# Designing a nanobody against a NifU family protein

The target was a NifU family protein from an Actinomycetes bacterium, possibly one domain of it: MDISDTAQTLVRQFDQMVKRDGGSLSLLGADGEVIRVGYKPGVDPTCDEGSCILPHLELQQLMAETLARRAKNVRVVVELVS

The starting nanobody, numbered sequentially, was: QVQLQESGGGLVQSGGSLRLSCAASRNMSRARLFGWYRQAPGNQRELVASIFSSHPTFYVDSVKGRFTISRDIAENTVYLQMNSLNPEDTAVYYCKGYSSYGGTLYDYWGKGTQVTVSS

Folding the sequences together gives this model.
Amino acid sequence: MDISDTAQTLVRQFDQMVKRDGGSLSLLGADGEVIRVGYKPGVDPTCDEGSCILPHLELQQLMAETLARRAKNVRVVVELVS
Amino acid sequence: QVQLQESGGGLVQSGGSLRLSCAASRNMSRARLFGWYRQAPGNQRELVASIFSSHPTFYVDSVKGRFTISRDIAENTVYLQMNSLNPEDTAVYYCKGYSSYGGTLYDYWGKGTQVTVSS
């Protein structure tokens, strides 16, 4: 398994998800143990105030669980960026 | 005291459809993130689809265009509509809810419902 390709695929998948709300994801780095992701939360004017922003810890857990089937010893760290 | 109850599983022929339901207890009324997971024998449990509030947030590639996650907030129920089923979709399907409090993420699982797709 190529961790760099896996990391890029993972970020692309979830970037599509957060772009709906005007957010974005970027790959900050990846090695054999950790995938680091930058998250800029969006603000969707059609959502309830504050409740439409997916918290970075929940996003981190979703990404980790998506990855677990393919790379069980690799962690995902999601950082808020501006 | 938090409970998730799945229903709607069963045996269906290839090409068929099923609709899974996940009823969340009132203790889950503030949870906004839910997921459907599945586990086939010998495999790890995998995320199939997730929903935040009433907006789908993820589908695994193998189910895109065939499965639809949705939520009825008034009934506090999450659904998974599964169309064009094939034998590789055979698994126990689990509902999961997430709750954040004090900077800590808590998760809650249902008991699972069996889906069997015969050829």

All structures and binding outcomes here are computational predictions, presumably reasonable but not measured.

## The packing residues of CDR2 and CDR3

The first mutant, F52I+T57D+L105A, replaced Phe52, which lay against target residues Cys52 through Pro55, Thr57, which touched target Met17, and Leu105, which touched target Glu58 and Gln61. The modeled complex suggested looser binding than in the starting design, which remained the reference. No reliable pose emerged, though lost hydrophobic surface was a plausible cause.

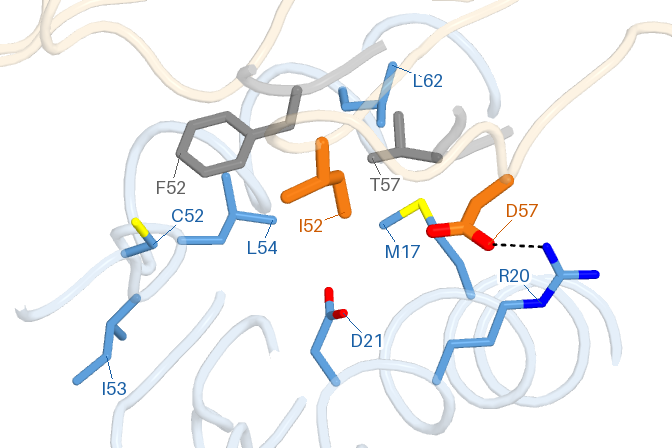
F52I+T57D near target Met17, Ile53 and Leu54, with old side chains gray, new ones orange and target residues blue. Only one of the repeated predictions is pictured each time, with dashes for its possible hydrogen bonds; the text follows the consensus of the predictions, so the two can differ.

H55W+T57F+L105Y put large aromatics in place of Thr57, Leu105 and His55, which hydrogen-bonded to target Arg20. With these substitutions, predicted affinity fell. The binder's placement was uncertain, so crowding could only be suspected.

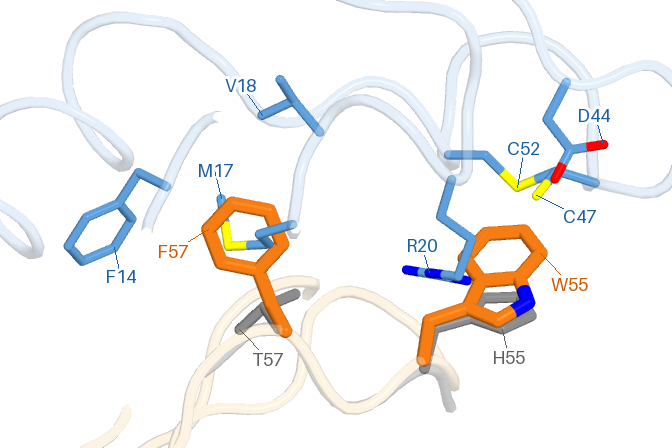
H55W+T57F overlaid on the reference pose, near target Met17 and Arg20.

F58T+Y98K+L105F changed Leu105 again, along with Phe58, which rested on target Phe14 and Thr66, and Tyr98, which touched target Gln61 and Leu62 and hydrogen-bonded to Glu65. This made predicted binding weaker, with no dependable structure to show why.

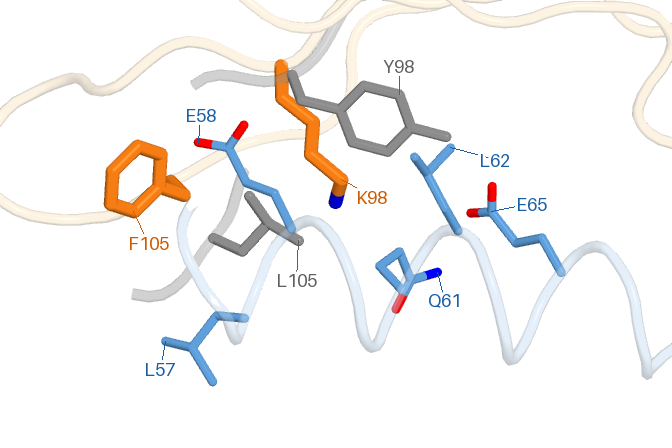
Y98K+L105F overlaid on the reference pose, near target Glu58, Gln61 and Glu65.

F52I+F58Y+S100Y altered both of those binder phenylalanines and Ser100, a hydrogen-bond partner of target Glu58. The computed outcome for target engagement was a loss, and the pose was unresolved. Both mutants carrying F52I had lost ground, hinting that the target loop around Ile53 preferred a flat ring, although the substitution was never tested alone.

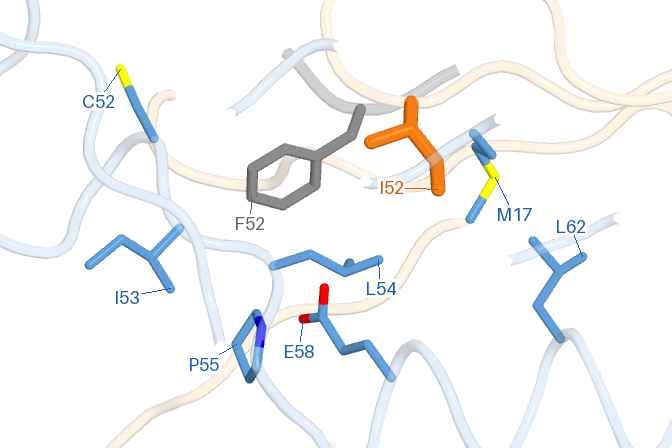
F52I beside target Cys52, Ile53, Leu54 and Pro55.

## The CDR2 loop and its surroundings

P56S replaced a proline that only grazed target Arg20. The modeled complex suggested tighter binding, and this mutant became the reference. Ser56 hydrogen-bonded to target Asp21, as did binder His55, whose backbone also bonded to target Arg20. Binder Ser53 reached target Asp44, while binder Thr57 eased away from target Met17. Serine supplies a hydrogen-bond donor that proline lacks and frees the backbone, which probably let the loop settle against this polar patch.

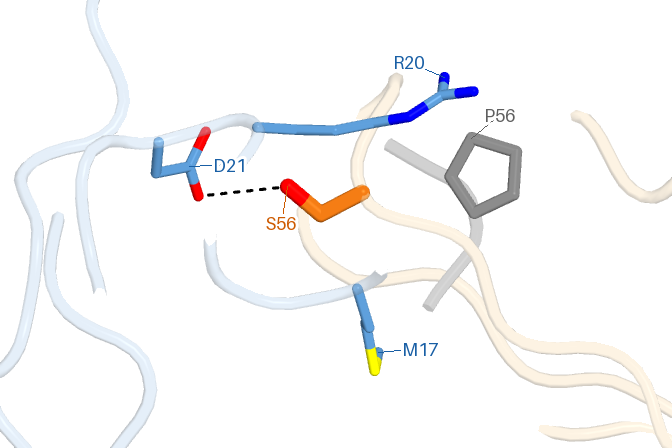
P56S near target Met17, Arg20 and Asp21, with the old binder overlaid on the new pose.

R30N+F58M+K96Y changed Arg30, which had no stable contact, Phe58, now against target Gln13, Phe14, Met17 and Thr66, and Lys96, salt-bridged to target Glu65. Predicted affinity fell sharply. No trustworthy pose remained, but losing either the ring or the charge pair could have been costly.

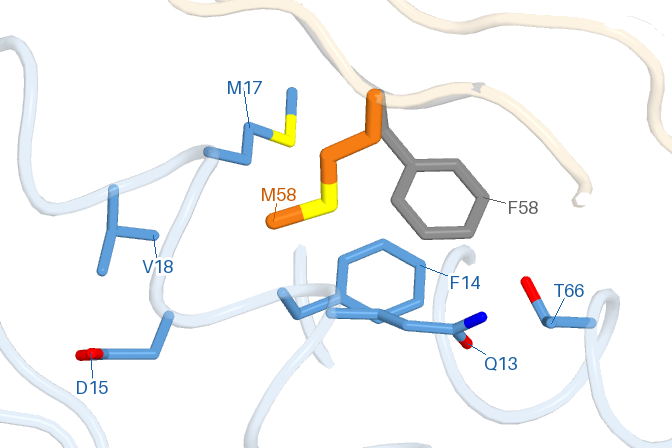
F58M overlaid on the reference pose, near target Gln13, Phe14 and Met17.

R30S+S53G+Y101R replaced Ser53, hydrogen-bonded to target Asp44, and two residues without lasting contacts. It made predicted binding stronger, and all three substitutions were carried forward. Gly53 only brushed target Asp44, Ser30 and Arg101 found no steady partner, and binder His55 lost its bond to target Asp21. These contacts did not explain the gain.

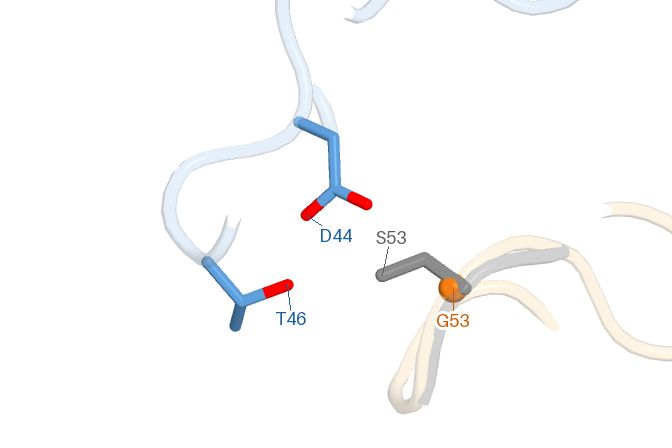
S53G beside target Asp44 and Thr46.

## CDR3 and the helix around target Glu58

G53S+S56G+Y98W restored Ser53 while replacing Ser56, which touched target Met17 and bonded to Asp21, and Tyr98, which touched target Glu58 and bonded to Glu65. The predicted outcome was a loss. Ser53 held no steady contact, and Gly56 merely skimmed target Met17 and Arg20. Trp98 lay against target Glu58 and Leu62 and bonded to Gln61, which apparently did not repay the lost bonds, including binder Arg32's salt bridge to target Asp44.

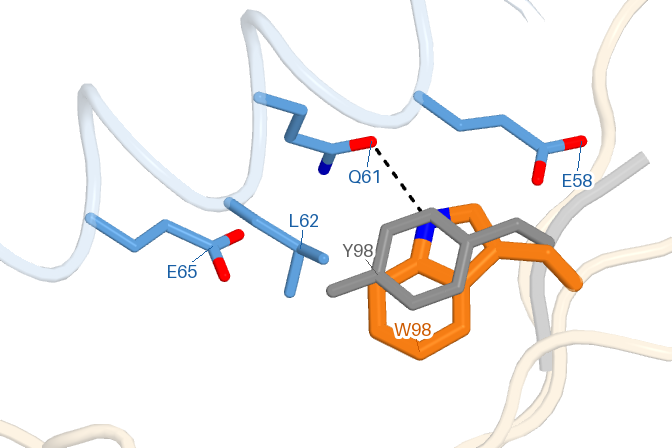
Y98W among target Glu58, Gln61, Leu62 and Glu65.

S54Y+Y98T+L105M changed Tyr98 again, with Ser54, which grazed target Thr46, and Leu105, still against target Glu58 and Gln61. The model suggested tighter binding, making this the new reference. Met105 kept leucine's contacts and added target Leu57, Thr98 touched target Glu58 without bonding to Glu65, and Tyr54 had no stable partner. Methionine's longer, flexible chain may have helped, but its share could not be separated.

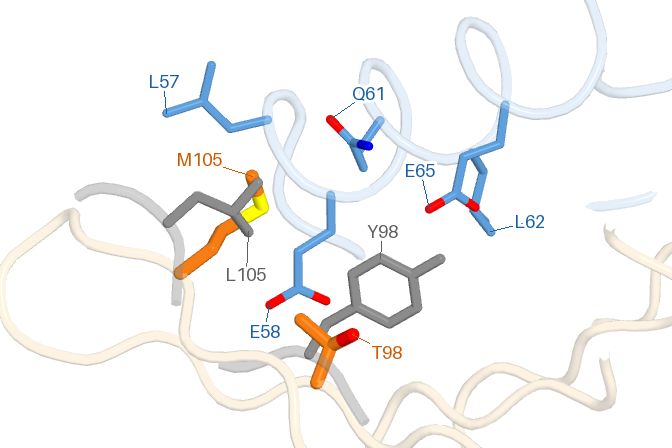
Y98T+L105M near target Leu57, Glu58 and Gln61.

T57N+S100T+G102D replaced Thr57, lightly touching target Met17 and Arg20, Ser100, bonded to target Glu58, and the unengaged Gly102. Predicted affinity stayed about where it was, and the reference was retained. Thr100 kept the bond to target Glu58, added another through its backbone and touched target Pro55, while contacts at the other two positions were unchanged. Preserving a small hydroxyl side chain probably made the exchange tolerable.

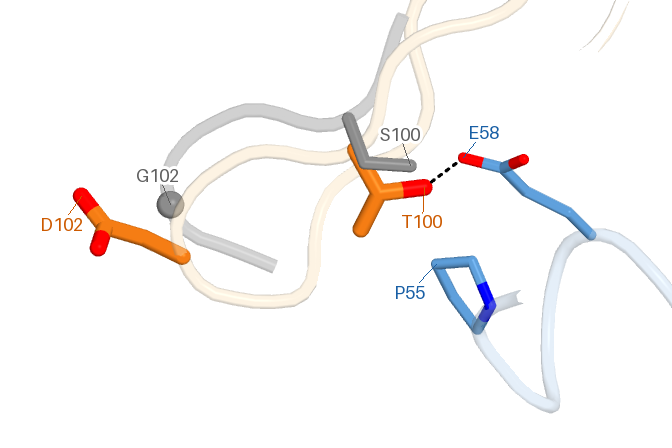
S100T+G102D near target Pro55 and Glu58.

## Binder position 33 and nearby contacts

L33F+T57P+F58E changed Thr57 together with Leu33, nestled against target Leu54, Glu58 and Leu62, and Phe58, against target Gln13, Phe14 and Met17. It made predicted binding much weaker and left the pose in doubt. Extra bulk at 33, a constrained backbone at 57 and a charge facing nonpolar residues at 58 were all possible causes.

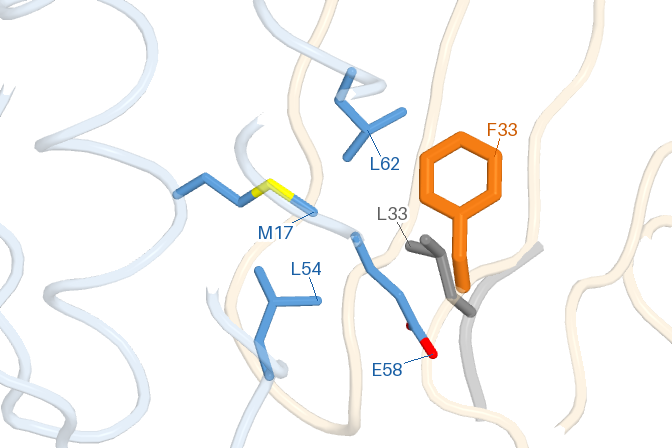
L33F overlaid on the reference pose, near target Leu54, Glu58 and Leu62.

L33V+I51V+T57I shortened Leu33 and altered Ile51 and Thr57, both in faint contact with target Met17. The computed outcome was a large loss. Val33 still touched target Glu58 and Leu62 but no longer Leu54, Val51 lost contact, and Ile57 only brushed target Met17. Binder His55 also lost its backbone bond to target Arg20. Valine at 33 may have been too short to span both target leucines.

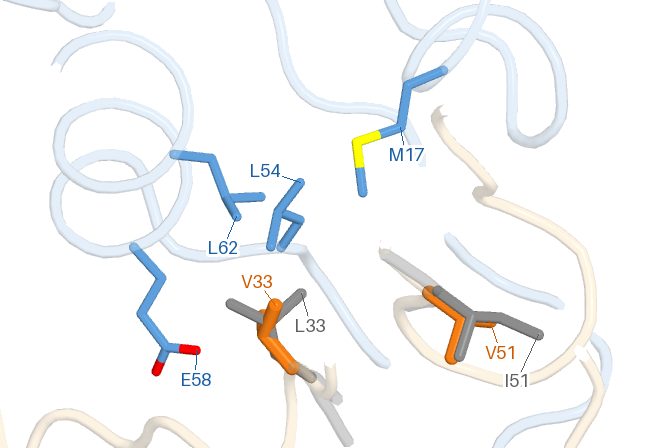
L33V+I51V near target Met17, Leu54 and Leu62.

L33F+I51V+K96Y revisited Leu33 and Ile51 and replaced Lys96, the partner of target Glu65. Modeling suggested far looser binding, without a credible pose. Tyrosine cannot form a salt bridge, and both mutants carrying K96Y fared badly, though neither isolated it.

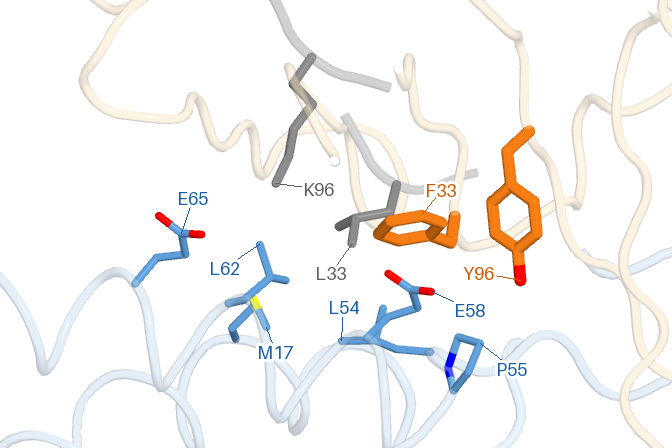
L33F+K96Y near target Leu54, Leu62 and Glu65.

L33D+T98R+G103V replaced Leu33, along with Thr98, which touched target Glu58, and Gly103, which grazed target Leu57. Expected affinity fell steeply. New contacts could not be assigned, but aspartate would likely be ill suited to a site made of leucines and a glutamate.

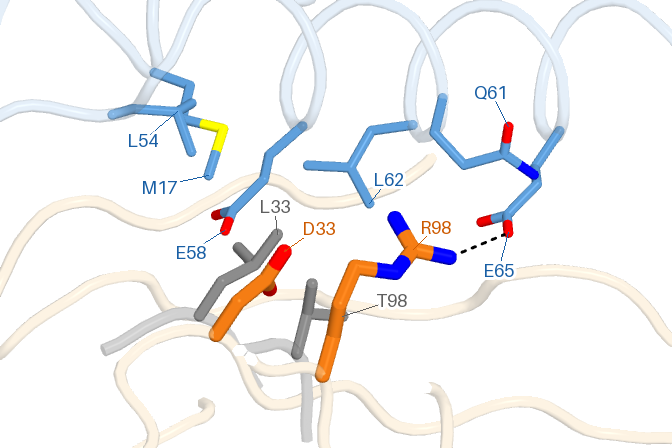
L33D+T98R near target Leu54, Glu58 and Leu62.

## The target's helical surface

T57V+F58N+S100Y changed the lightly engaged Thr57, Phe58 on the patch around target Phe14, and Ser100, bonded to target Glu58. The predicted result was a large loss. Val57 skimmed target Met17. Asn58 touched target Phe14 and hydrogen-bonded to Gln13 and Thr66 but lost Met17, while Tyr100 touched target Pro55 without bonding to Glu58. New hydrogen bonds, here and elsewhere, apparently could not replace the ring's packing and the serine's bond.

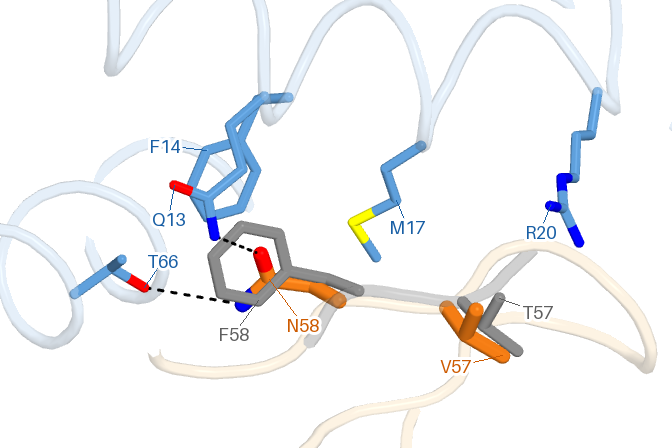
T57V+F58N near target Gln13, Phe14, Met17 and Thr66.

L33R+T57V+S100A replaced Thr57 and Ser100 again, along with Leu33 between the target leucines. It made predicted binding far weaker. Arg33 formed a salt bridge with target Glu58 but left Leu54 and Leu62, and Ala100 had no steady partner. The charge pair seemingly did not offset the lost packing and hydrogen bond.

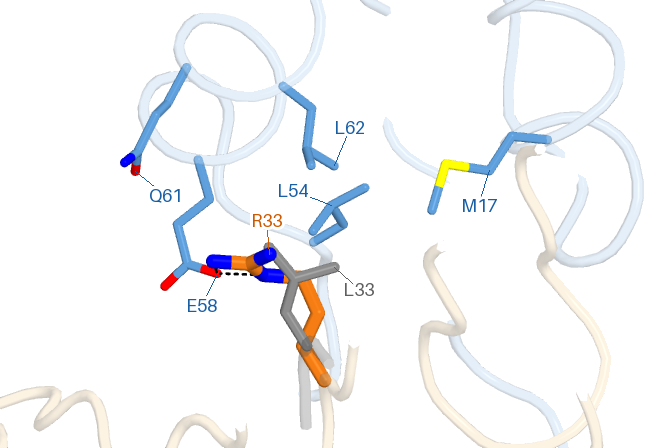
L33R near target Leu54, Glu58 and Leu62.

S50L+H55Q+M105R changed Ser50, against target Leu62, His55, backbone-bonded to target Arg20, and Met105, across target Leu57, Glu58 and Gln61. The modeled complex suggested much looser binding. Leu50 kept its contact and Gln55 engaged target Arg20 more fully, while Arg105 salt-bridged to target Glu58 but left Leu57 and Gln61. Binder Leu33 lost target Leu54, and binder Thr98 and Ser100 lost target Glu58, so the larger side chains may have displaced their neighbors.

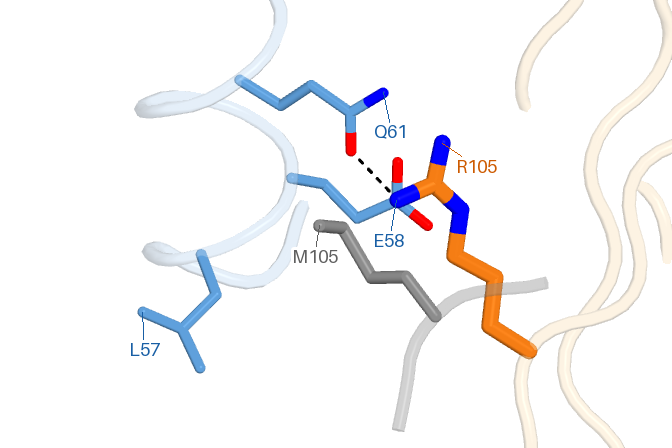
M105R beside target Leu57, Glu58 and Gln61.

## The whole interface

The best design, P56S+R30S+S53G+Y101R+S54Y+Y98T+L105M, was predicted to bind far better than the start, with moderate confidence in its interface: QVQLQESGGGLVQSGGSLRLSCAASRNMSSARLFGWYRQAPGNQRELVASIFGYHSTFYVDSVKGRFTISRDIAENTVYLQMNSLNPEDTAVYYCKGTSSRGGTMYDYWGKGTQVTVSS

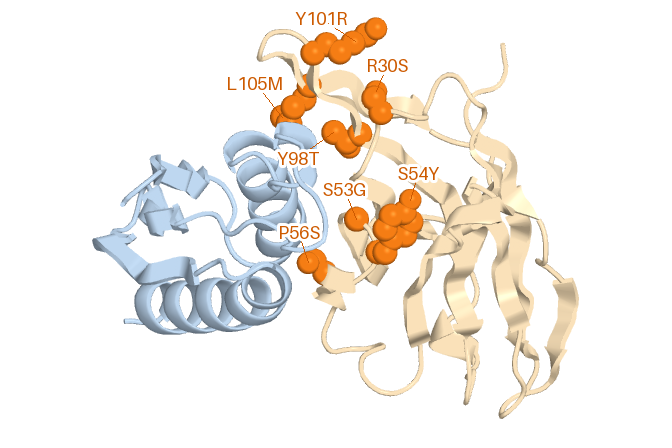
The final complex, with the target pale blue, the binder pale orange and substituted side chains as orange spheres.

The predictions favored closely fitted hydrophobic contacts: binder Leu33 against target Leu54 and Leu62, Phe52 on the target's Ile53 loop, Phe58 on target Phe14 and Met17, and Met105 reaching target Leu57. Around these, they favored partners for the target's acids: binder Ser56 for Asp21, Lys96 for Glu65, and serine or threonine at 100 for Glu58. The framework contacts of binder Tyr37 with target Glu65 and binder Glu46 with target Arg69 persisted but were never varied.

The predictions disfavored resizing or charging binder position 33, replacing either phenylalanine, and trading nonpolar packing for new hydrogen bonds or salt bridges. Only P56S was tested alone, so the other preferences remained inferences from combined substitutions.